The target was a Toprim domain-containing protein from Thermodesulfovibrio, or possibly a single domain of it. The binding site was mostly helical. Its hydrophobic residues included V28, Y31, I35, F38, F112, I115, L118 and I121, interspersed with polar groups such as D111, S114 and E117.

Target sequence: MSPHDRQRRNKKEFVPIDWERAEKIREVLHYLYEINKFVPIIVEGRRDKKALREIGFDGEIIILHSGKSIYEFSETIANRFEKVVLLIDWDEKGEELYSKIGENLQGMWEDFASIRELLKILCQKEILEIEEIPSLFQRIAGQSLDVKQWQE

Starting minibinder, 67 residues: QTEALERLLERLERYLEKAEEEEEEEEEDEEDDDEEDEEEAEIRRLMIRAVAALISVAEAYMEMLNQ

Structure prediction before any mutation:
């Protein structure tokens, strides 16, 4: 393999602009934005909520409250809503939290579970936290993410 | 990685089939349609569109990974 081929392969393997993957991330988030008009999104922390607002989410976003047990938080959610989207980080701690809150909110979130799962598949090579999505998109698309604008 | 996408596709396809069957059944019971069901129907129709799009995304990404 020549030096030129290695350079091209490295450029291909670490392309700063990955339009196809970036477009898929935008498309998934666009549909989450539409769902968020009717269904609250639960996130792990304040920085996650801020990141979602920065890219255009304007529906209800609820932060897991650090002053409450998962049980107490889950009861509050179940009393207020029939359906929710769980958008929890996918690091080790986040996966454990996702499992625990998902157990307590059984029947309320499963219809939307594929959204987080697909985002995780699209993003997990580079990031593990929801708050990192805007910077990931900037790196691979070379432009800011706006979930309200989706084009074929 | 491909296996995770394949399992996701199977779940999404089953969900879409069920959601479309539910949409068809609701149309058959039109005579009792009223305002209190409007938001639920809107959400169901949104979910059908969303899941179809998620299937398309997953299929396209799987093809990208196989190149």
């Amino acid at each position: 393999m020549s030096p030129h081929d290695r350079q091209r392969r490295n450029k291909k393997e670490f392309v700063p602009i990955d339009w196809e993957r970036a477009e898929k991330i935008r498309e998934v988030l666009h549909y989450l934005y539409e769902i968020n008009k009717f269904v609250p999104i639960i996130v792990e922390g304040r920085r996650d909520k801020k990141a979602l607002r920065e890219i255009g989410f304007d529906g209800e976003i609820i932060i897991l409250h650090s002053g409450k047990s998962i049980y107490e938080f889950s009861e509050t959610i179940a009393n207020r809503f029939e359906k929710v989207v769980l958008l929890i980080d996918w690091d080790e701690k986040g996966e454990e939290l996702y499992s625990k809150i998902g157990e307590n909110l059984q029947g309320m979130w499963e219809d939307f579970a594929s959204i987080r799962e697909l985002l995780k598949i699209l993003c997990q090579k580079e990031i593990l936290e929801i708050e990192e999505i805007p910077s990931l998109f900037q790196r691979i698309a070379g432009q800011s993410l706006d979930v309200k604008q989706w084009q074929e | 990685q491909t296996e995770a996408l394949e399992r996701l596709l199977e779940r999404l396809e089953r969900y879409l089939e069920k959601a479309e069957e539910e949409e068809e059944e609701e149309e058959e019971d039109e005579e009792d349609d009223d305002e209190e069901d409007e938001e639920e129907a809107e959400i169901r129709r949104l979910m059908i569109r969303a899941v179809a799009a998620l299937i398309s995304v997953a299929e396209a990404y799987m093809e990208m990974l196989n190149q």

The binder's first helix lay along target residues D111 to I121, while its second ran from target F38 past Y31 to E20. All structures and binding outcomes reported here were computed, not measured. Each mutant was compared with the parent sequence, meaning the best design up to that point. All mutations were in the binder.

## Mutant 1: E42D and L65F

E42D with L65F left the predicted hold on the target much looser than that of the parent sequence. No reliable complex was modelled. Binder E42 had rested against target F38, which the shorter aspartate might not reach, whereas L65 had made no consistent contact. Neither mutation could be singled out as the cause.

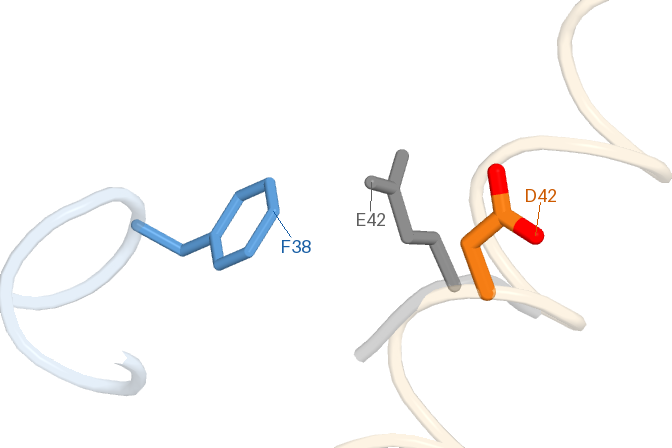
E42D near target F38, with the mutant overlaid on the parent pose (old side chain gray, new one orange, target residues blue). Here and below, any dashes link polar atoms that lie close in one sampled model; only those that persist from model to model count as bonds in the text.

## Mutant 2: L5K and E42A

With the parent sequence as the baseline, L5K and E42A sharply lowered predicted affinity. Binder L5 had packed against target I121, and E42 against target F38. The binder adopted a different pose in which neither replacement made lasting contact, possibly because packing had been weakened at two distant points at once.

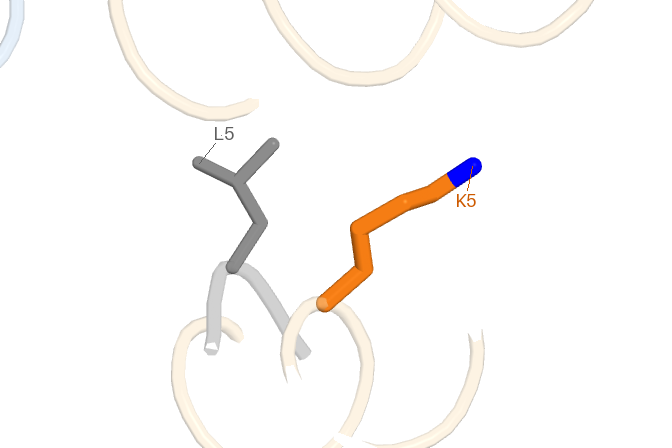
L5K, with the parent overlaid on the new pose and no target residue near enough to draw.

## Mutant 3: L8S and V57M

For the L8S/V57M mutant, binding was expected to be weaker than the parent's. Binder L8 had lain against target S114, E117 and L118, contacts that the small, polar serine did not keep. The pose changed, and position 57 moved from target K24, E27, V28 and L118 to F38, V39 and F112. Both original side chains had touched L118, so losing that shared packing may have displaced the binder.

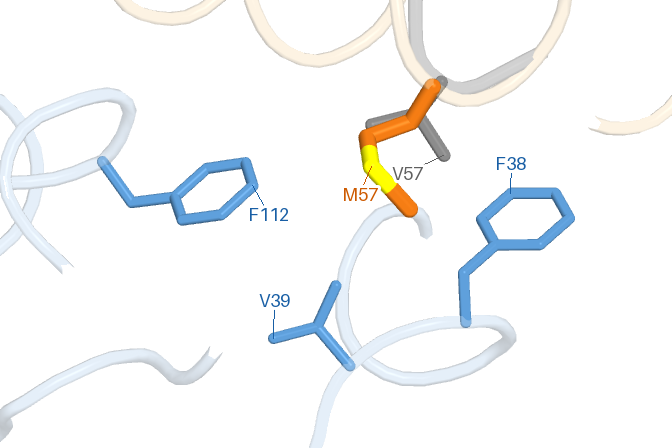
V57M with target F38, V39 and F112, the parent overlaid on the new pose.

## Mutant 4: A4F and Y15K

A4F and Y15K greatly loosened the computed grip on the target. Binder A4 had only grazed target E117 and I121, while Y15 had packed against target D111. Lysine could in principle pair with that aspartate, but no credible pose emerged to show this, or to show whether phenylalanine had room at position 4.

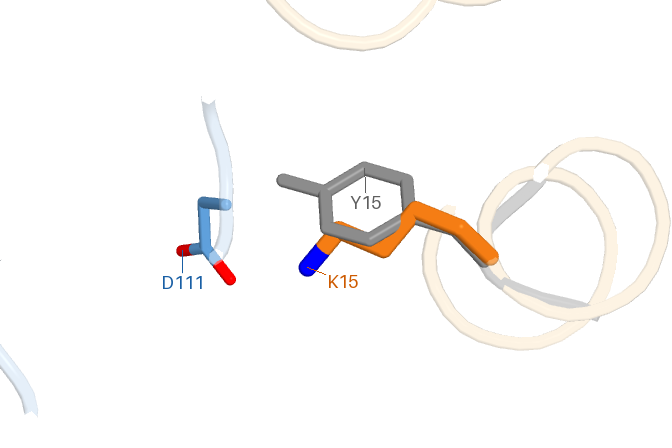
Y15K near target D111, with the mutant overlaid on the parent pose.

## Mutant 5: L5Q and L8F

Relative to the parent sequence, L5Q and L8F kept predicted affinity near baseline. The pose nevertheless differed. Position 5 lost target I121, and position 8 left target S114, E117 and L118 to pack on E34. The result therefore did not show that the original arrangement could accommodate these residues, and the parent was retained.

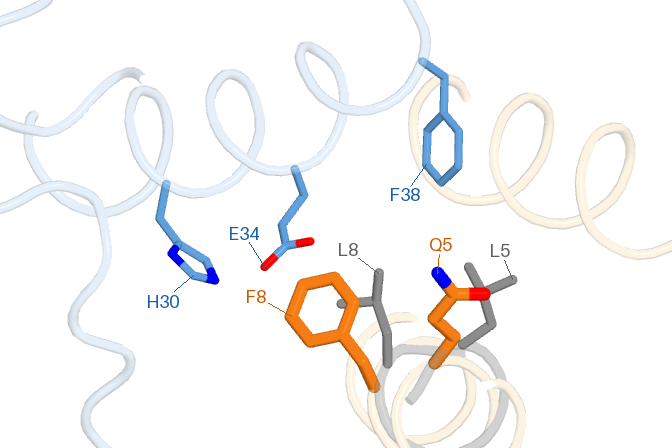
L8F and L5Q with target H30, E34 and F38, the parent overlaid on the new pose.

## Mutant 6: Y15Q and E39R

The Y15Q/E39R mutant was expected to bind more strongly than the parent. Where the tyrosine had packed on target D111, binder Q15 formed a hydrogen bond to that residue's backbone. Position 39 gave up target F38 and lightly touched target E82, a better charge match for arginine than for glutamate.

Elsewhere, binder E42 and I43 also left F38, and L46 lost target E34. Binder A4, I43 and M47 gained packing on target I121, K83 and D111, respectively. The hydrogen bond and the charge reversal were both plausible contributors, and both mutations were carried into the new parent sequence.

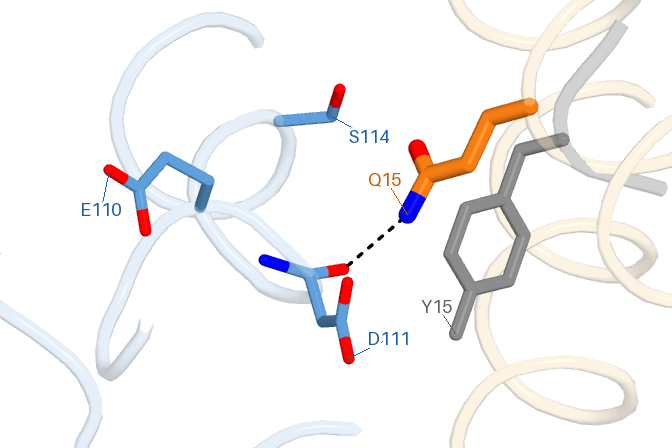
Y15Q with target E110, D111 and S114.

## Mutant 7: A58H and M64F

A58H and M64F left the modelled hold far looser than the parent's. Binder A58 had been in marginal contact with target L118, and M64 had packed on target E20. Rigid rings may have fitted poorly in place of a methyl group and a flexible chain, but the complex was too uncertain to confirm this.

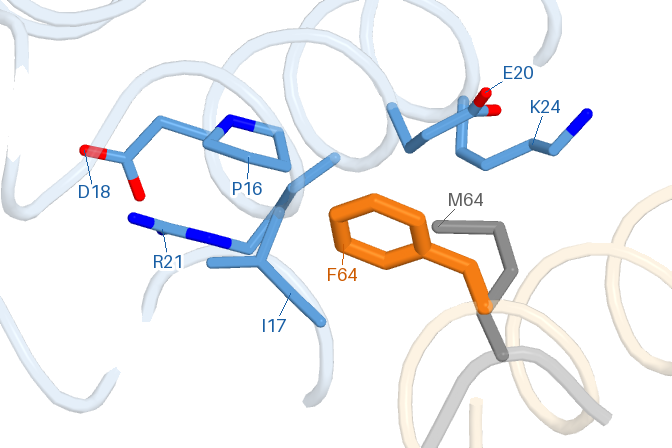
M64F near target I17, E20, R21 and K24, with the mutant overlaid on the parent pose.

## Mutant 8: E36K and L54N

Against the parent baseline, E36K and L54N left predicted affinity essentially unchanged. Binder K36 turned a like-charge approach to target E82 into a salt bridge. Binder L54 had packed on target V28, S114, I115 and L118, whereas asparagine kept the L118 packing and hydrogen-bonded to S114. The polar gains may have been offset by lost hydrophobic contact. Neither mutation was kept at this stage.

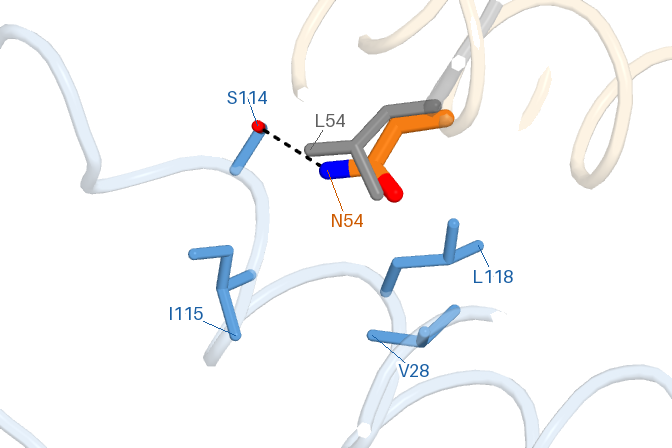
L54N with target V28, S114, I115 and L118.

## Mutant 9: Q15R and M47I

For Q15R with M47I, the expectation was weaker binding than the parent's. Binder R15 exchanged the hydrogen bond to the backbone of target D111 for a salt bridge with the same residue. Binder I47 packed on target D111 and F112, as methionine had. The salt bridge may have been a poor substitute, although an effect of the branched isoleucine could not be excluded.

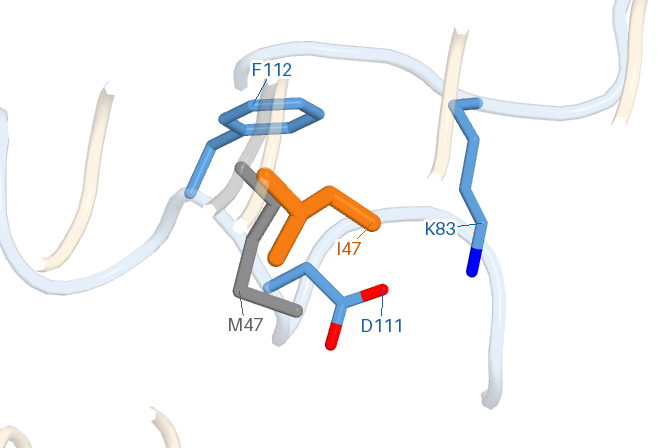
M47I with target K83, D111 and F112.

## Mutant 10: L5V and R39K

L5V and R39K loosened the predicted hold relative to the parent sequence. Binder V5 still packed on target I121, but K39 lost the arginine's slight contact with target E82, and binder I43 came away from target K83. Both mutations preserved chemical character while shortening the side chain, which suggested that reach mattered at one or both positions.

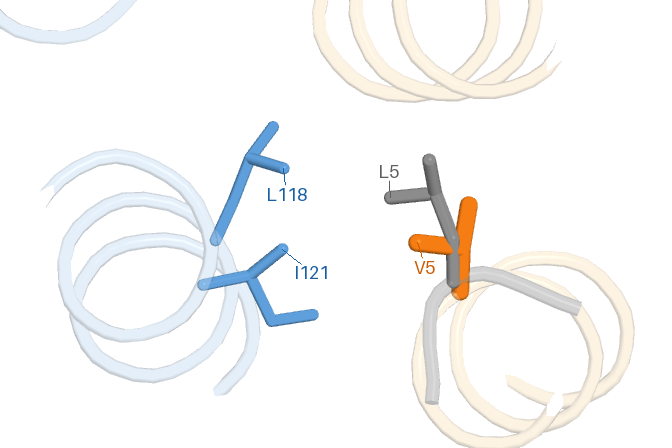
L5V with target L118 and I121.

## Mutant 11: A50K and A53L

Compared with the parent, A50K and A53L lowered computed affinity by a wide margin. Position 50 shifted from target I35 to Y31 and E34. Position 53, where alanine had sat against target Y31, now only brushed E27. A charged group beside this hydrophobic patch, or too much bulk at position 53, could have accounted for the loss.

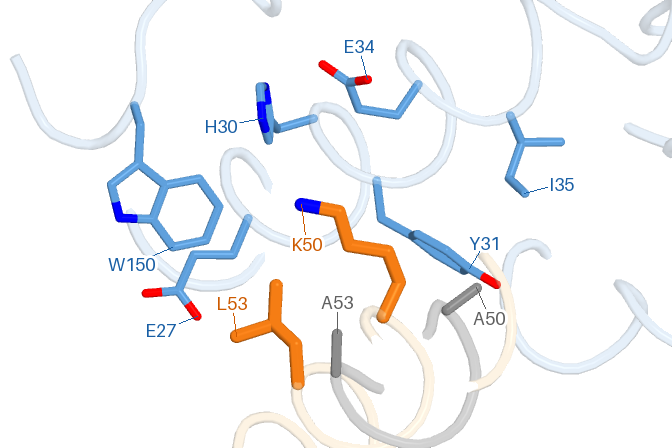
A50K and A53L with target E27, Y31, E34 and I35.

## Mutant 12: L5S and A50I

The L5S/A50I mutant was expected to bind far more weakly than the parent. Serine at binder position 5 scarcely reached target I121, and neighbouring A4 lost its packing there too. Binder I50 added target Y31 to the existing I35 contact, but binder L46 lost I35. Weakened packing on I121 was one plausible cause, and a poor fit of the branched isoleucine was another.

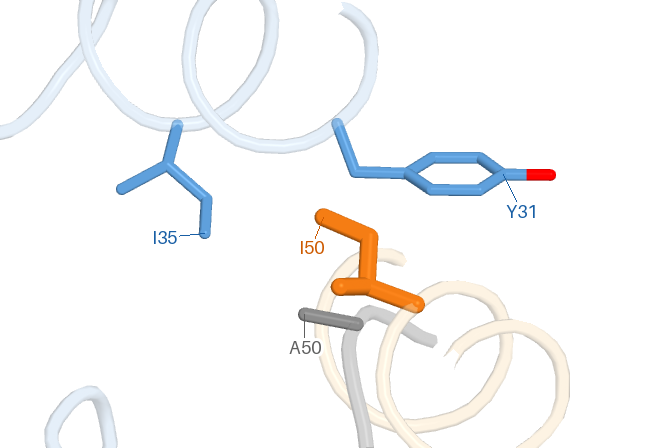
A50I with target Y31 and I35.

## Mutant 13: A50M and L54N

A50M and L54N tightened the predicted hold over that of the parent sequence. Whereas alanine had packed only on target I35, binder M50 reached Y31, I35, F112 and I115. Binder N54 again hydrogen-bonded to target S114 and packed on L118. Further along the helix, binder R39 gained a hydrogen bond to the backbone of target F38, E42 regained packing on F38, and I43 moved from target K83 to V39.

The flexible methionine probably filled a hydrophobic pocket, covering I115 as position 54 released it. L54N had brought no net gain alongside E36K, which pointed to A50M or to the combination, but neither was tested alone. Both mutations entered the parent sequence.

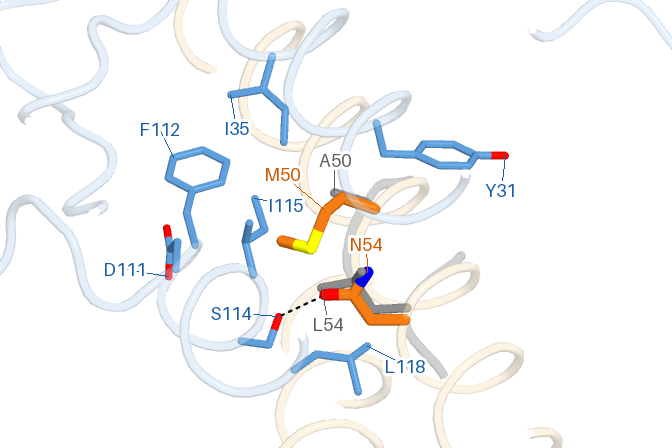
L54N and A50M with target Y31, I35, F112, S114, I115 and L118.

## Mutant 14: Q15E and A53S

With the updated parent as the baseline, Q15E and A53S reduced predicted affinity severely. No dependable pose was obtained. Glutamate lacks the amide donor with which binder Q15 could bond to the backbone of target D111, and it might also be repelled by that aspartate. Serine added polarity where binder A53 had met the ring of target Y31.

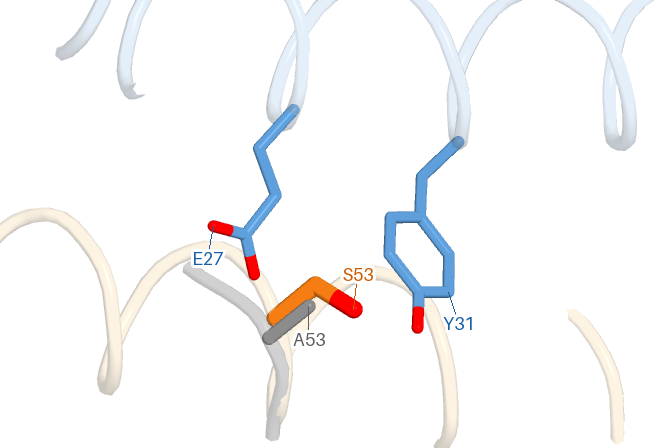
A53S near target E27 and Y31, with the mutant overlaid on the parent pose.

## Mutant 15: D33G and M47T

For the D33G/M47T mutant, binding was expected to be on par with the parent's. Binder position 33, in a loop, made no persistent target contact as either residue. Binder T47 only skimmed target D111 and F112, where methionine had packed. Close packing at position 47 thus appeared dispensable in this background, perhaps because M50 also covered F112. The parent was unchanged.

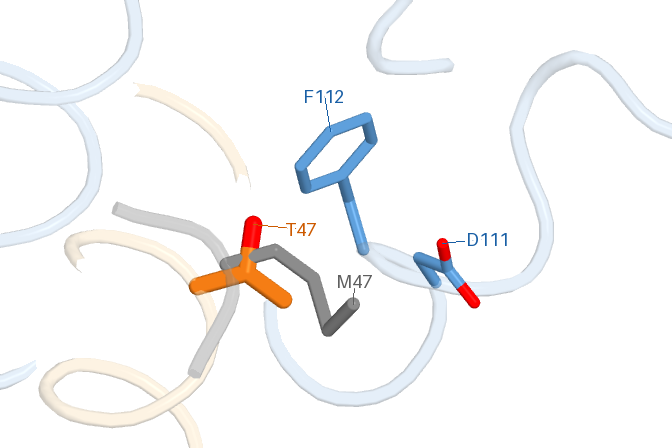
M47T with target D111 and F112.

## Mutant 16: Q1L and L8V

Q1L and L8V left the computed hold looser than the parent's. Binder L1 still packed on target I121 but lost the glutamine's hydrogen bond to its backbone. The shorter V8 kept target E117 and L118 but no longer reached S114. The bond from binder R39 to target F38 and the packing of binder V57 on target L118 also disappeared, suggesting that the disturbance had spread to the second helix.

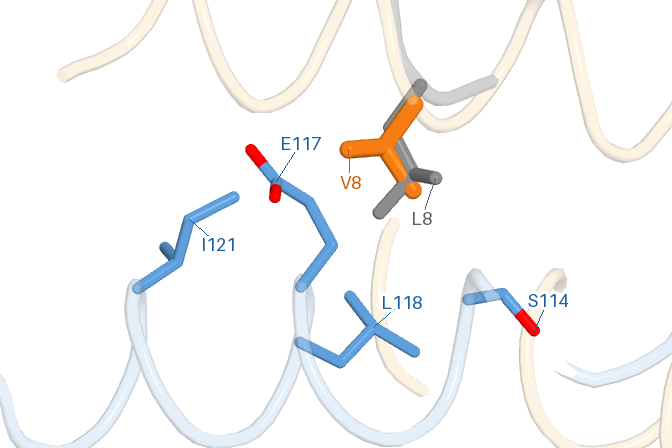
L8V with target S114, E117, L118 and I121.

## Mutant 17: Q1F and R39Y

Relative to the parent sequence, Q1F and R39Y markedly lowered predicted affinity. Binder Q1 and R39 had hydrogen-bonded to the target backbone at I121 and F38, respectively. Aromatic replacements may have disrupted both bonds, although the lack of a trustworthy pose left this unresolved.

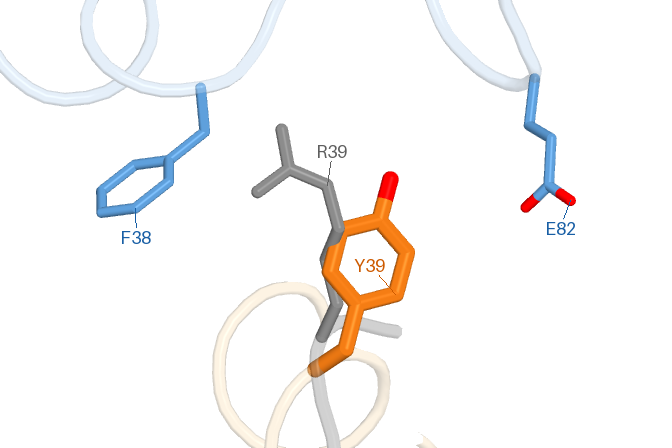
R39Y near target F38 and E82, with the mutant overlaid on the parent pose.

## Mutant 18: M47D and R49W

For M47D with R49W, binding was expected to be much weaker than the parent's, and the binder could not be placed with confidence. Aspartate introduced a negative charge where binder M47 had packed on acidic D111 and hydrophobic F112 of the target. Tryptophan added bulk where binder R49 had only grazed target Y31. Either could have been responsible.

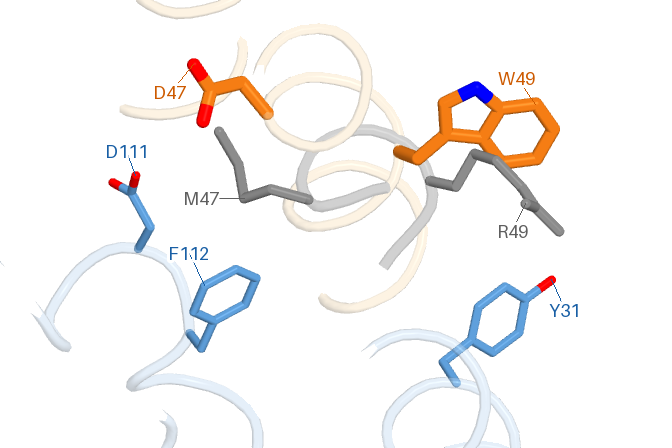
M47D and R49W near target Y31, D111 and F112, with the mutant overlaid on the parent pose.

## Final design and target preferences

The best design overall was mutant 13, carrying Y15Q, E39R, A50M and L54N. Its interface was modelled with confidence, and it was predicted to bind more strongly than the starting design.

Final sequence: QTEALERLLERLERQLEKAEEEEEEEEEDEEDDDEEDEREAEIRRLMIRMVAANISVAEAYMEMLNQ

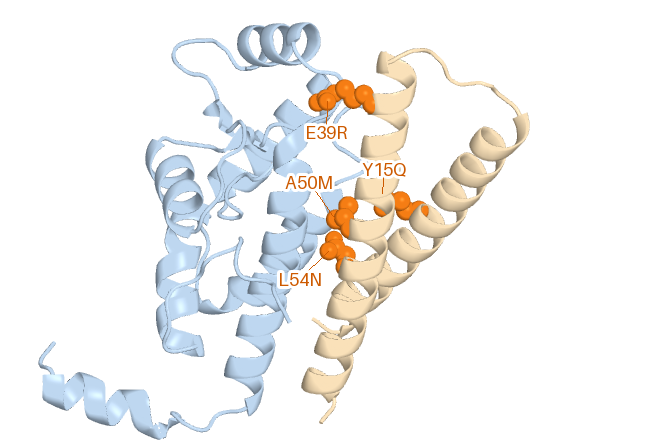
The final complex, with the target in pale blue, the binder in pale orange and the side chains changed from the start as orange spheres.

Because every mutant carried a pair of mutations, preferences at single positions remained inferences. The predictions favored a hydrophobic centre, with a long, flexible methionine at binder position 50 against target Y31, I35, F112 and I115, and a small alanine at 53 against Y31. Leucines at binder positions 5 and 8, together with V57 and Y61, covered the target surface around L118 and I121. Binder E42, I43 and L46 packed on target F38.

Around this centre, the predictions favored hydrogen bonds to the target backbone, from glutamines at binder positions 1 and 15 to I121 and D111, and from arginine at 39 to F38. Asparagine at 54 suited target S114 when paired with M50, and position 47 tolerated threonine.

Changes to avoid, on the same computed evidence, were smaller side chains at binder positions 5, 8 and 42, charged residues at 15, 47 and 50, and bulky rings at 4, 39, 49, 58 and 64, although each was seen only beside a second mutation. New salt bridges to target E82 or D111 did not suffice to improve the mutants that formed them.